Scientist: How does a nanobody grip a site that combines exposed strands, nonpolar side chains and acidic ones? The target is a putative amoebiasin-1 from Entamoeba invadens.

Target sequence: MSLTEKNNGQTIQMTFGQKQKITLNGNPTTGYSWMVIESTGVTADIDYVQDPCEPGMCGVPGTYTITLTATQRGEGQIVLAYKRAWETKAPASKFSLKLSIL

Starting nanobody: QVQLQESGGGLVQAGGSLRLSCAASGSISSINFRGWYRQAPGKQRELVAVIGRFVTHYADSVKGRFTISRDNAKNTVYLQMDSLRPEDTAVYYCNAISPRYIYTEYWGQGTQVTVSS

This is the structural model for those sequences.
Amino acid sequence: MSLTEKNNGQTIQMTFGQKQKITLNGNPTTGYSWMVIESTGVTADIDYVQDPCEPGMCGVPGTYTITLTATQRGEGQIVLAYKRAWETKAPASKFSLKLSIL
Amino acid sequence: QVQLQESGGGLVQAGGSLRLSCAASGSISSINFRGWYRQAPGKQRELVAVIGRFVTHYADSVKGRFTISRDNAKNTVYLQMDSLRPEDTAVYYCNAISPRYIYTEYWGQGTQVTVSS
């Protein structure tokens, strides 16, 4: 079961060693990508899959899958930012979860 | 841990060319972006060029003159600098960005480029 943008800001319960998927949309051909800016009590692994497209039309959005693994019991957090890695200005979007890890 | 080593800097006359190299070693599989920055004396470090899986980006001041490229077999990125101007004089730093587990930036030691008029 994958969390989405609708779960932004929520508190999610996990058990130690549990994996949780987050699915977010993005288009890295614009230079923007989802990246982890804070990770407490979990590790994260980000993967990107471009949506199917016709040849010559591959400037379309795709899907980032972020897999969390709970590594410390207690209160945790994940904060993701959608930004260009080389820019210092505020991200275009953020996604965060508070985590209760049993 | 990622280590970055720049080479290829030096002195060149205006209008000339240089090619910088940045070799990466260590835990490089999580690197998503490679870039070049420069810092002139008394100025802030500024972006020159970035290359990623889906994008290549250049600062306006170098577009059309500089080209970033990569050789994945050698884990090396290059900055081809053509039509050099005295204002390109700076220490050039390569960097690498690994956002996979937590956003991490790695930096080289820098290589001096001096463009004489």

Colleague: This one sets CDR3 against the strands and gathers CDR1, CDR2 and framework residues around target Trp86. Numbering runs sequentially along each chain, not by an antibody scheme. All structures and binding outcomes here are computed, not measured.

Scientist: The first step substitutes Phe33→Val, Tyr101→Ser and Tyr103→Val in the binder. Phe33 rests on target Ala85 and Trp86, and Tyr101 on Asp45. Tyr103 touches target Met35 and hydrogen-bonds to the backbones of Val36 and Ala85. Can this variant out-bind the starting design?

Colleague: No, it is predicted to fall far short, with no reliable placement on the target. Removing three aromatic rings together probably sacrifices too much contact surface.

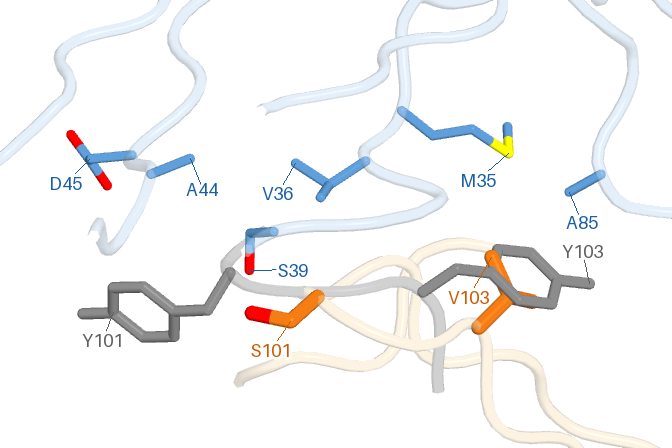
Tyr103→Val and Tyr101→Ser near target Met35, Val36, Asp45 and Ala85, with old side chains gray, new ones orange and target residues blue. Dashes in these pictures mark polar contacts in a single prediction; the text follows the consensus of the predictions, so the two can differ.

Scientist: Take Phe33→Val with Phe54→Met and Tyr103→Phe. In CDR2, Phe54 lies against target Pro28, Thr29 and Tyr48. Does predicted binding get worse or better?

Colleague: Worse, most likely. Val33 only grazes target Trp86, Met54 loses Tyr48, and Phe103 has no hydroxyl to bond with Ala85. Any of these could contribute.

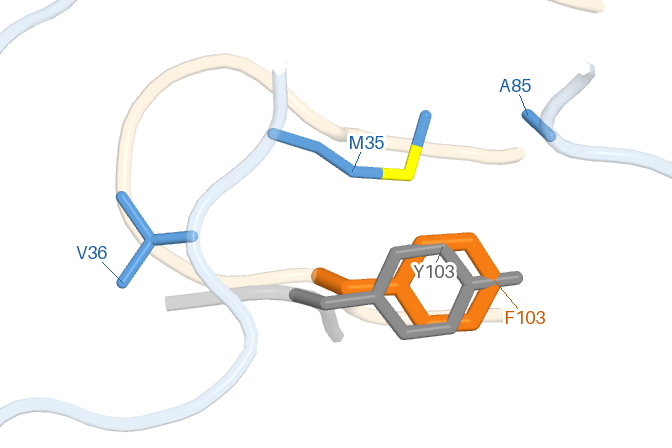
Tyr103→Phe beside target Met35, Val36 and Ala85.

Scientist: In CDR3, Pro99 touches target Met35. Does Pro99→Val show enhanced predicted affinity?

Colleague: Yes, greatly enhanced, making it the current lead. Valine keeps that contact, and binder Tyr103 now also packs against target Ala85. Proline restricts the backbone while valine suits extended conformations, so the loop may settle better along the target's strands.

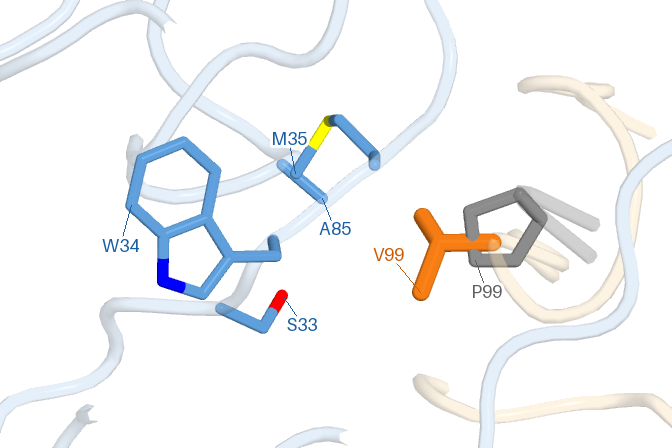
Pro99→Val with target Ser33, Trp34, Met35 and Ala85.

Scientist: In that lead, Arg100 forms a salt bridge with target Asp45 and a backbone hydrogen bond with Ile46, while Ile102 touches target Val36. Following Arg100→Val, Tyr101→Met and Ile102→Met, how does the binder compare?

Colleague: It is predicted to bind worse. The backbone bond and the Val36 contact survive, but the salt bridge goes, and Met101 merely brushes the target. Losing the charge, the ring or both plausibly explains it.

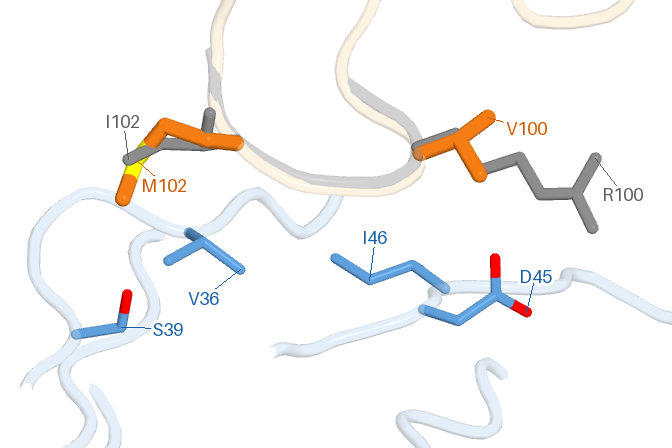
Arg100→Val and Ile102→Met near target Val36, Asp45 and Ile46.

Scientist: Ile97 in CDR3 sits against target Ala85. Can Ile97→Thr, Tyr101→Thr and Tyr103→Trp together out-bind the current lead?

Colleague: No, the prediction falls short. Both threonines make only glancing contact. Trp103 touches target Met35 and bonds to Val36 through the backbone, but loses Ala85, so a bigger ring apparently does not make up for the other changes.

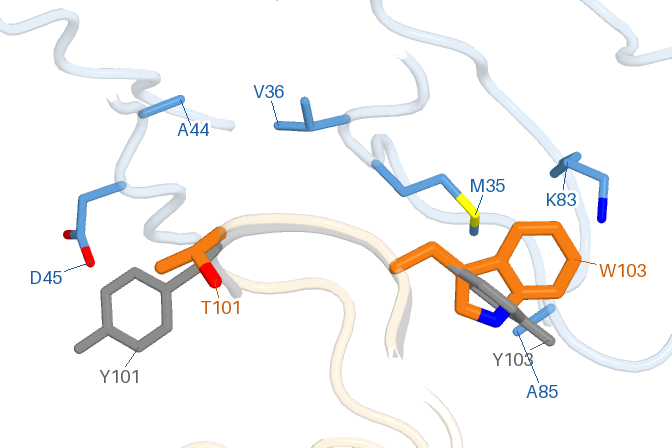
Tyr103→Trp and Tyr101→Thr around target Met35, Val36, Asp45 and Ala85.

Scientist: What about Phe54→Asp, Val99→Asn and Tyr103→Phe, at the contacts with target Tyr48, Met35 and Ala85? Is modelled binding worse or better?

Colleague: Much worse, most likely. Asn99 gains a hydrogen bond to target Trp34's backbone, and binder Arg100 now packs against target Asp45. However, Asp54 loses Tyr48 and Phe103 loses the bond to Ala85. Polar groups on nonpolar surfaces must shed water, which may cost more than the new contacts repay.

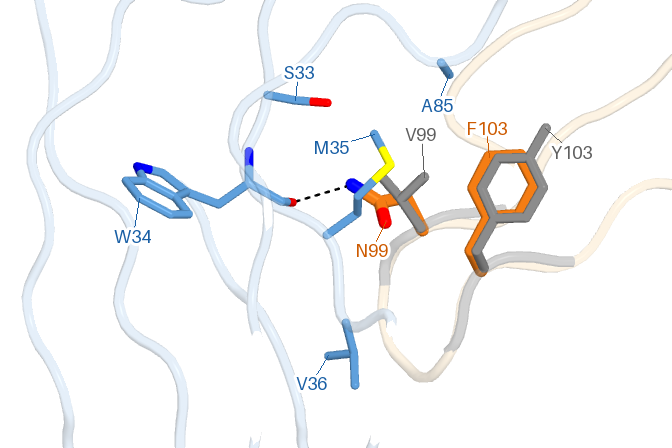
Val99→Asn and Tyr103→Phe with target Trp34, Met35, Val36 and Ala85.

Scientist: Val50 in CDR2 touches target Trp86. Does Val50→Ile enhance predicted affinity?

Colleague: No, it is comparable, so Val50 stays. Isoleucine meets the same ring, and its extra carbon seems to be tolerated without adding anything useful.

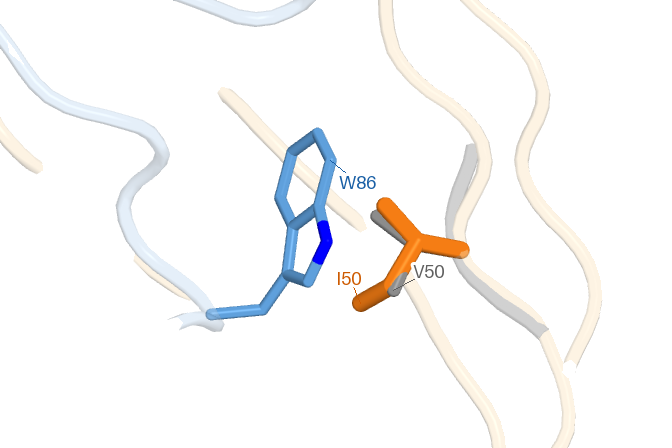
Val50→Ile against target Trp86.

Scientist: Following Phe33→Ile, Tyr101→His and Tyr103→Ser, at the rings touching target Trp86, Asp45 and Met35, how does the binder compare?

Colleague: It is predicted to bind far worse. His101 keeps target Asp45 and bonds to Ala44's backbone, but Ile33 loses Ala85, and Ser103 has only a backbone bond to Val36. The lost packing probably outweighs the gain.

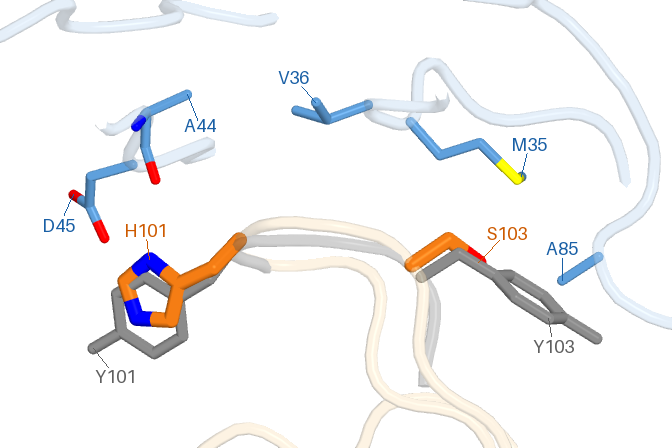
Tyr103→Ser and Tyr101→His near target Met35, Val36, Ala44 and Asp45.

Scientist: Arg100→Lys changes the partner of target Asp45. Can it out-bind the current lead?

Colleague: Yes, it can in the prediction, and it becomes the lead. Lysine bridges both target Asp45 and Asp47, keeps the backbone pairing with Ile46, and adds another hydrogen bond to that backbone. Its compact charged tip seems to fit between the acids better than arginine's broad one.

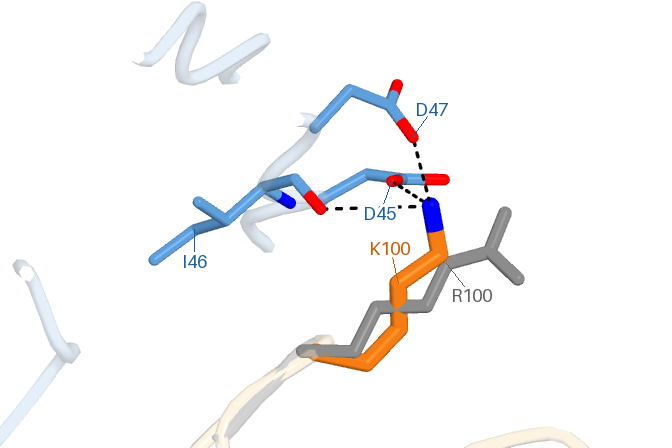
Arg100→Lys with target Asp45, Ile46 and Asp47.

Scientist: Consider Ser30→His, Phe54→Tyr and Val99→Ile. Ser30 in CDR1 has no lasting target contact, Phe54 covers target Pro28, Thr29 and Tyr48, and Val99 touches Met35. Is the predicted binding worse or better?

Colleague: Better, most likely, and all three carry forward. His30 makes no lasting contact either, and the other two keep the same partners. Slightly larger side chains may fit more snugly, but the contacts do not explain the gain or single out a substitution.

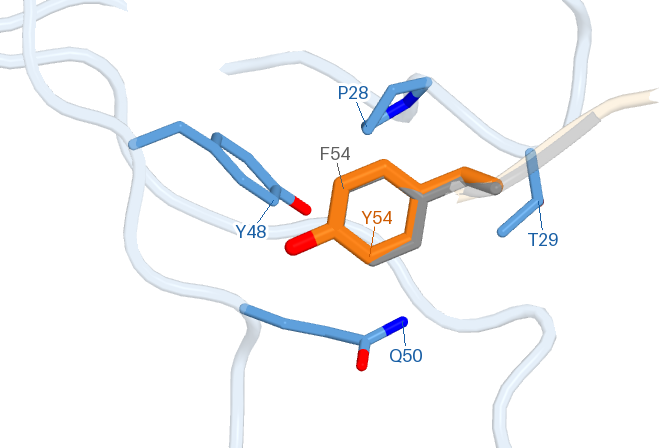
Phe54→Tyr beside target Pro28, Thr29 and Tyr48.

Scientist: Does Phe33→Ile alone, at the contact with target Ala85 and Trp86, enhance predicted affinity?

Colleague: No, it diminishes it. Isoleucine reaches Trp86 but not Ala85. Being hydrophobic is apparently not enough here, where the broad ring spans both residues.

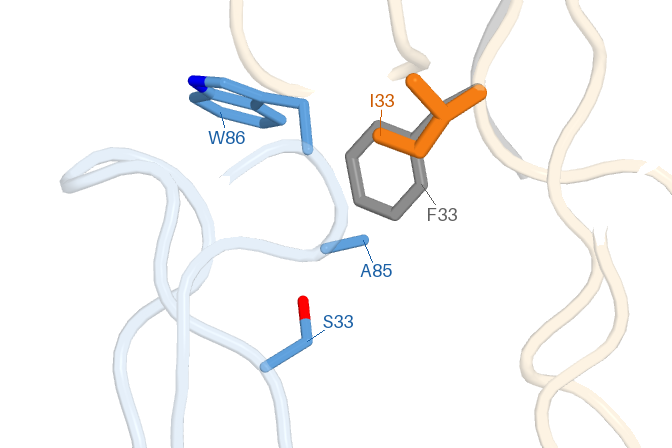
Phe33→Ile near target Ser33, Ala85 and Trp86.

Scientist: Following Val50→Asp, next to target Trp86, how does the binder compare with the current lead?

Colleague: It is predicted to bind far worse, and no dependable pose emerges. Since valine and isoleucine both suit this position, the likely problem is burying a charge against tryptophan's ring.

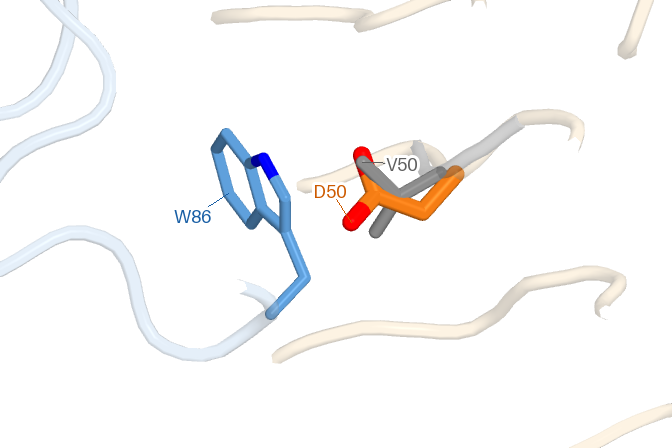
Val50→Asp beside target Trp86, with the variant overlaid on the earlier design's pose.

Scientist: Ile97→Glu alters a contact with target Ala85. Can it out-bind the current lead?

Colleague: No, it is expected to fall short. Glutamate still touches Ala85, but binder Tyr103 loses both its packing and its hydrogen bond there. The carboxylate may disturb this small nonpolar patch, so a substitution can cost a neighbour's contacts while keeping its own.

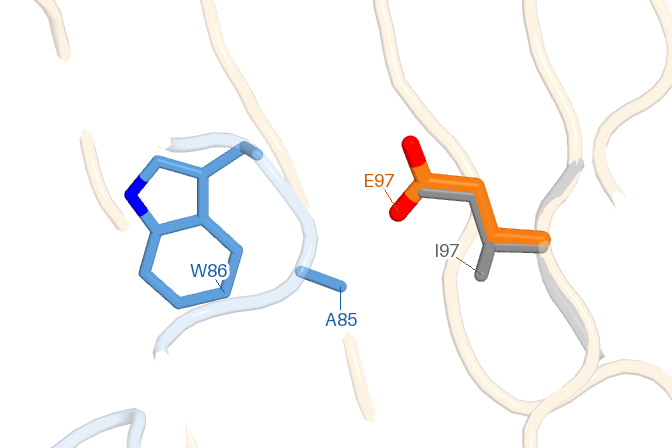
Ile97→Glu with target Ala85 and Trp86.

Scientist: Tyr101 lies on target Asp45. Does modelled binding get worse or better with Tyr101→Asp?

Colleague: Far worse, most likely. Aspartate loses that contact and only skims target Val36, Ala44 and Ile46. It removes the ring and puts a negative charge near an acid, and both probably matter.

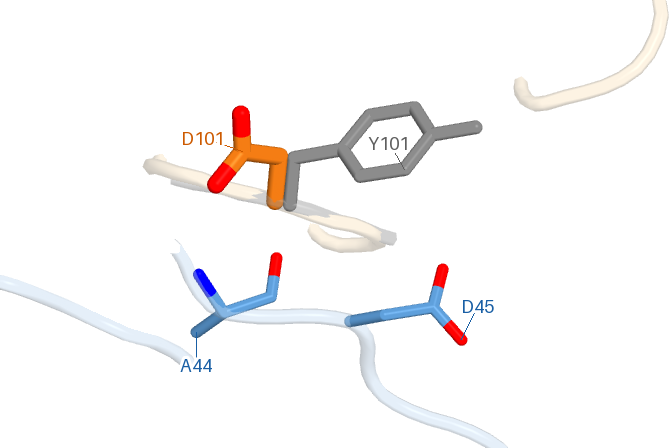
Tyr101→Asp near target Ala44 and Asp45.

Scientist: Take Phe33→Tyr, Arg34→Met and Ile99→Val. Phe33 spans target Ala85 and Trp86, binder Arg34 has no stable contact, and Ile99 touches target Met35. Is predicted affinity enhanced?

Colleague: No, diminished. Tyr33 keeps its packing and adds a hydrogen bond to target Ser33, Val99 still touches Met35, and Met34 makes no stable contact. These contacts do not account for the decline.

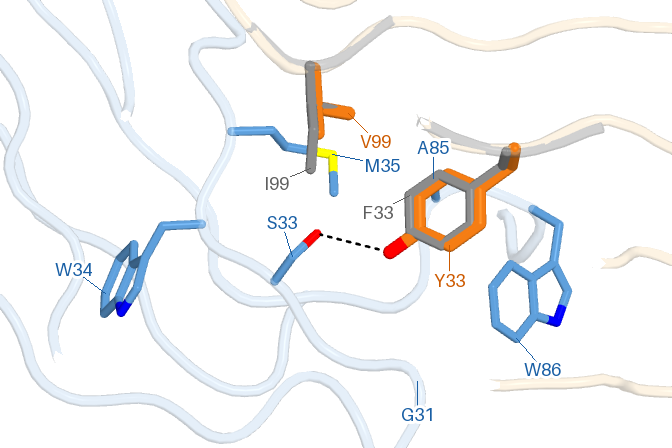
Phe33→Tyr and Ile99→Val among target Ser33, Met35, Ala85 and Trp86.

Scientist: Following Phe33→Val, Tyr54→Asn and Ile102→Leu, at the contacts with target Trp86, Tyr48 and Val36, how does the binder compare?

Colleague: It is predicted to bind worse. Leu102 extends to target Ile37 and Glu38, and Ile97 gains Trp86. But Val33 loses Ala85, Asn54 hardly reaches Thr29, and binder Leu47 and His57 both lose Trp86. Removing two rings probably loosens that side of the interface.

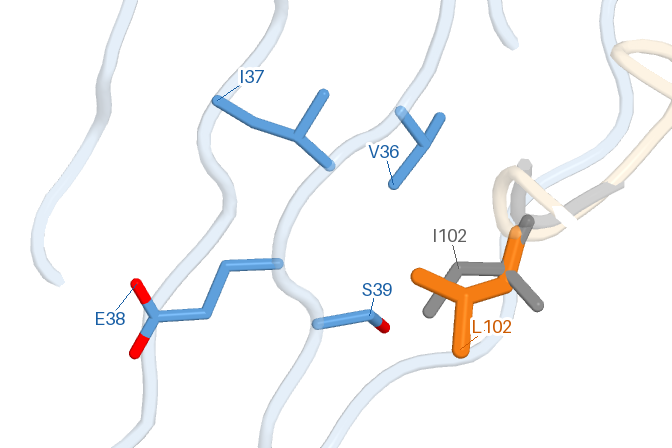
Ile102→Leu along target Val36, Ile37 and Glu38.

Scientist: Which design comes out best overall?

Colleague: The one carrying Ser30→His, Phe54→Tyr, Pro99→Ile and Arg100→Lys. It is predicted to bind far better than the start, with a confidently modelled interface.

Final sequence: QVQLQESGGGLVQAGGSLRLSCAASGSISHINFRGWYRQAPGKQRELVAVIGRYVTHYADSVKGRFTISRDNAKNTVYLQMDSLRPEDTAVYYCNAISIKYIYTEYWGQGTQVTVSS

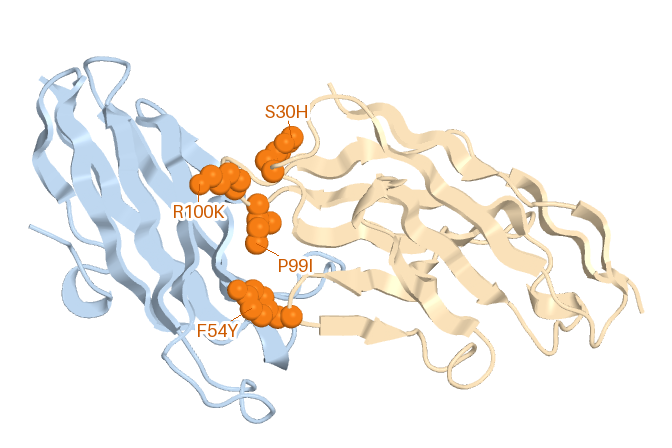
The final complex, with the target pale blue, the binder pale orange and side chains that differ from the start as orange spheres.

Scientist: So what does this target want from a binder?

Colleague: The predictions favor a largely nonpolar enclosure for target Trp86, built from binder Phe33, Leu47, Val55, His57 and valine or isoleucine at 50. Phe33 and Ile97 cover target Ala85, and an aromatic ring at binder position 54 spans target Pro28, Thr29 and Tyr48.

In CDR3, they favor isoleucine or valine over proline at 99, against target Met35, and lysine at 100 for target Asp45 and Asp47. Tyr101 covers target Asp45, Ile102 meets Val36, and Tyr103 links Met35 with Ala85, while backbone bonds to Val36 and Ile46 secure the loop.

They disfavor acids at binder positions 50, 97 and 101, and a smaller side chain at 33. Giving up the rings at 54 and 103 also looks costly, though that evidence comes only from combined substitutions.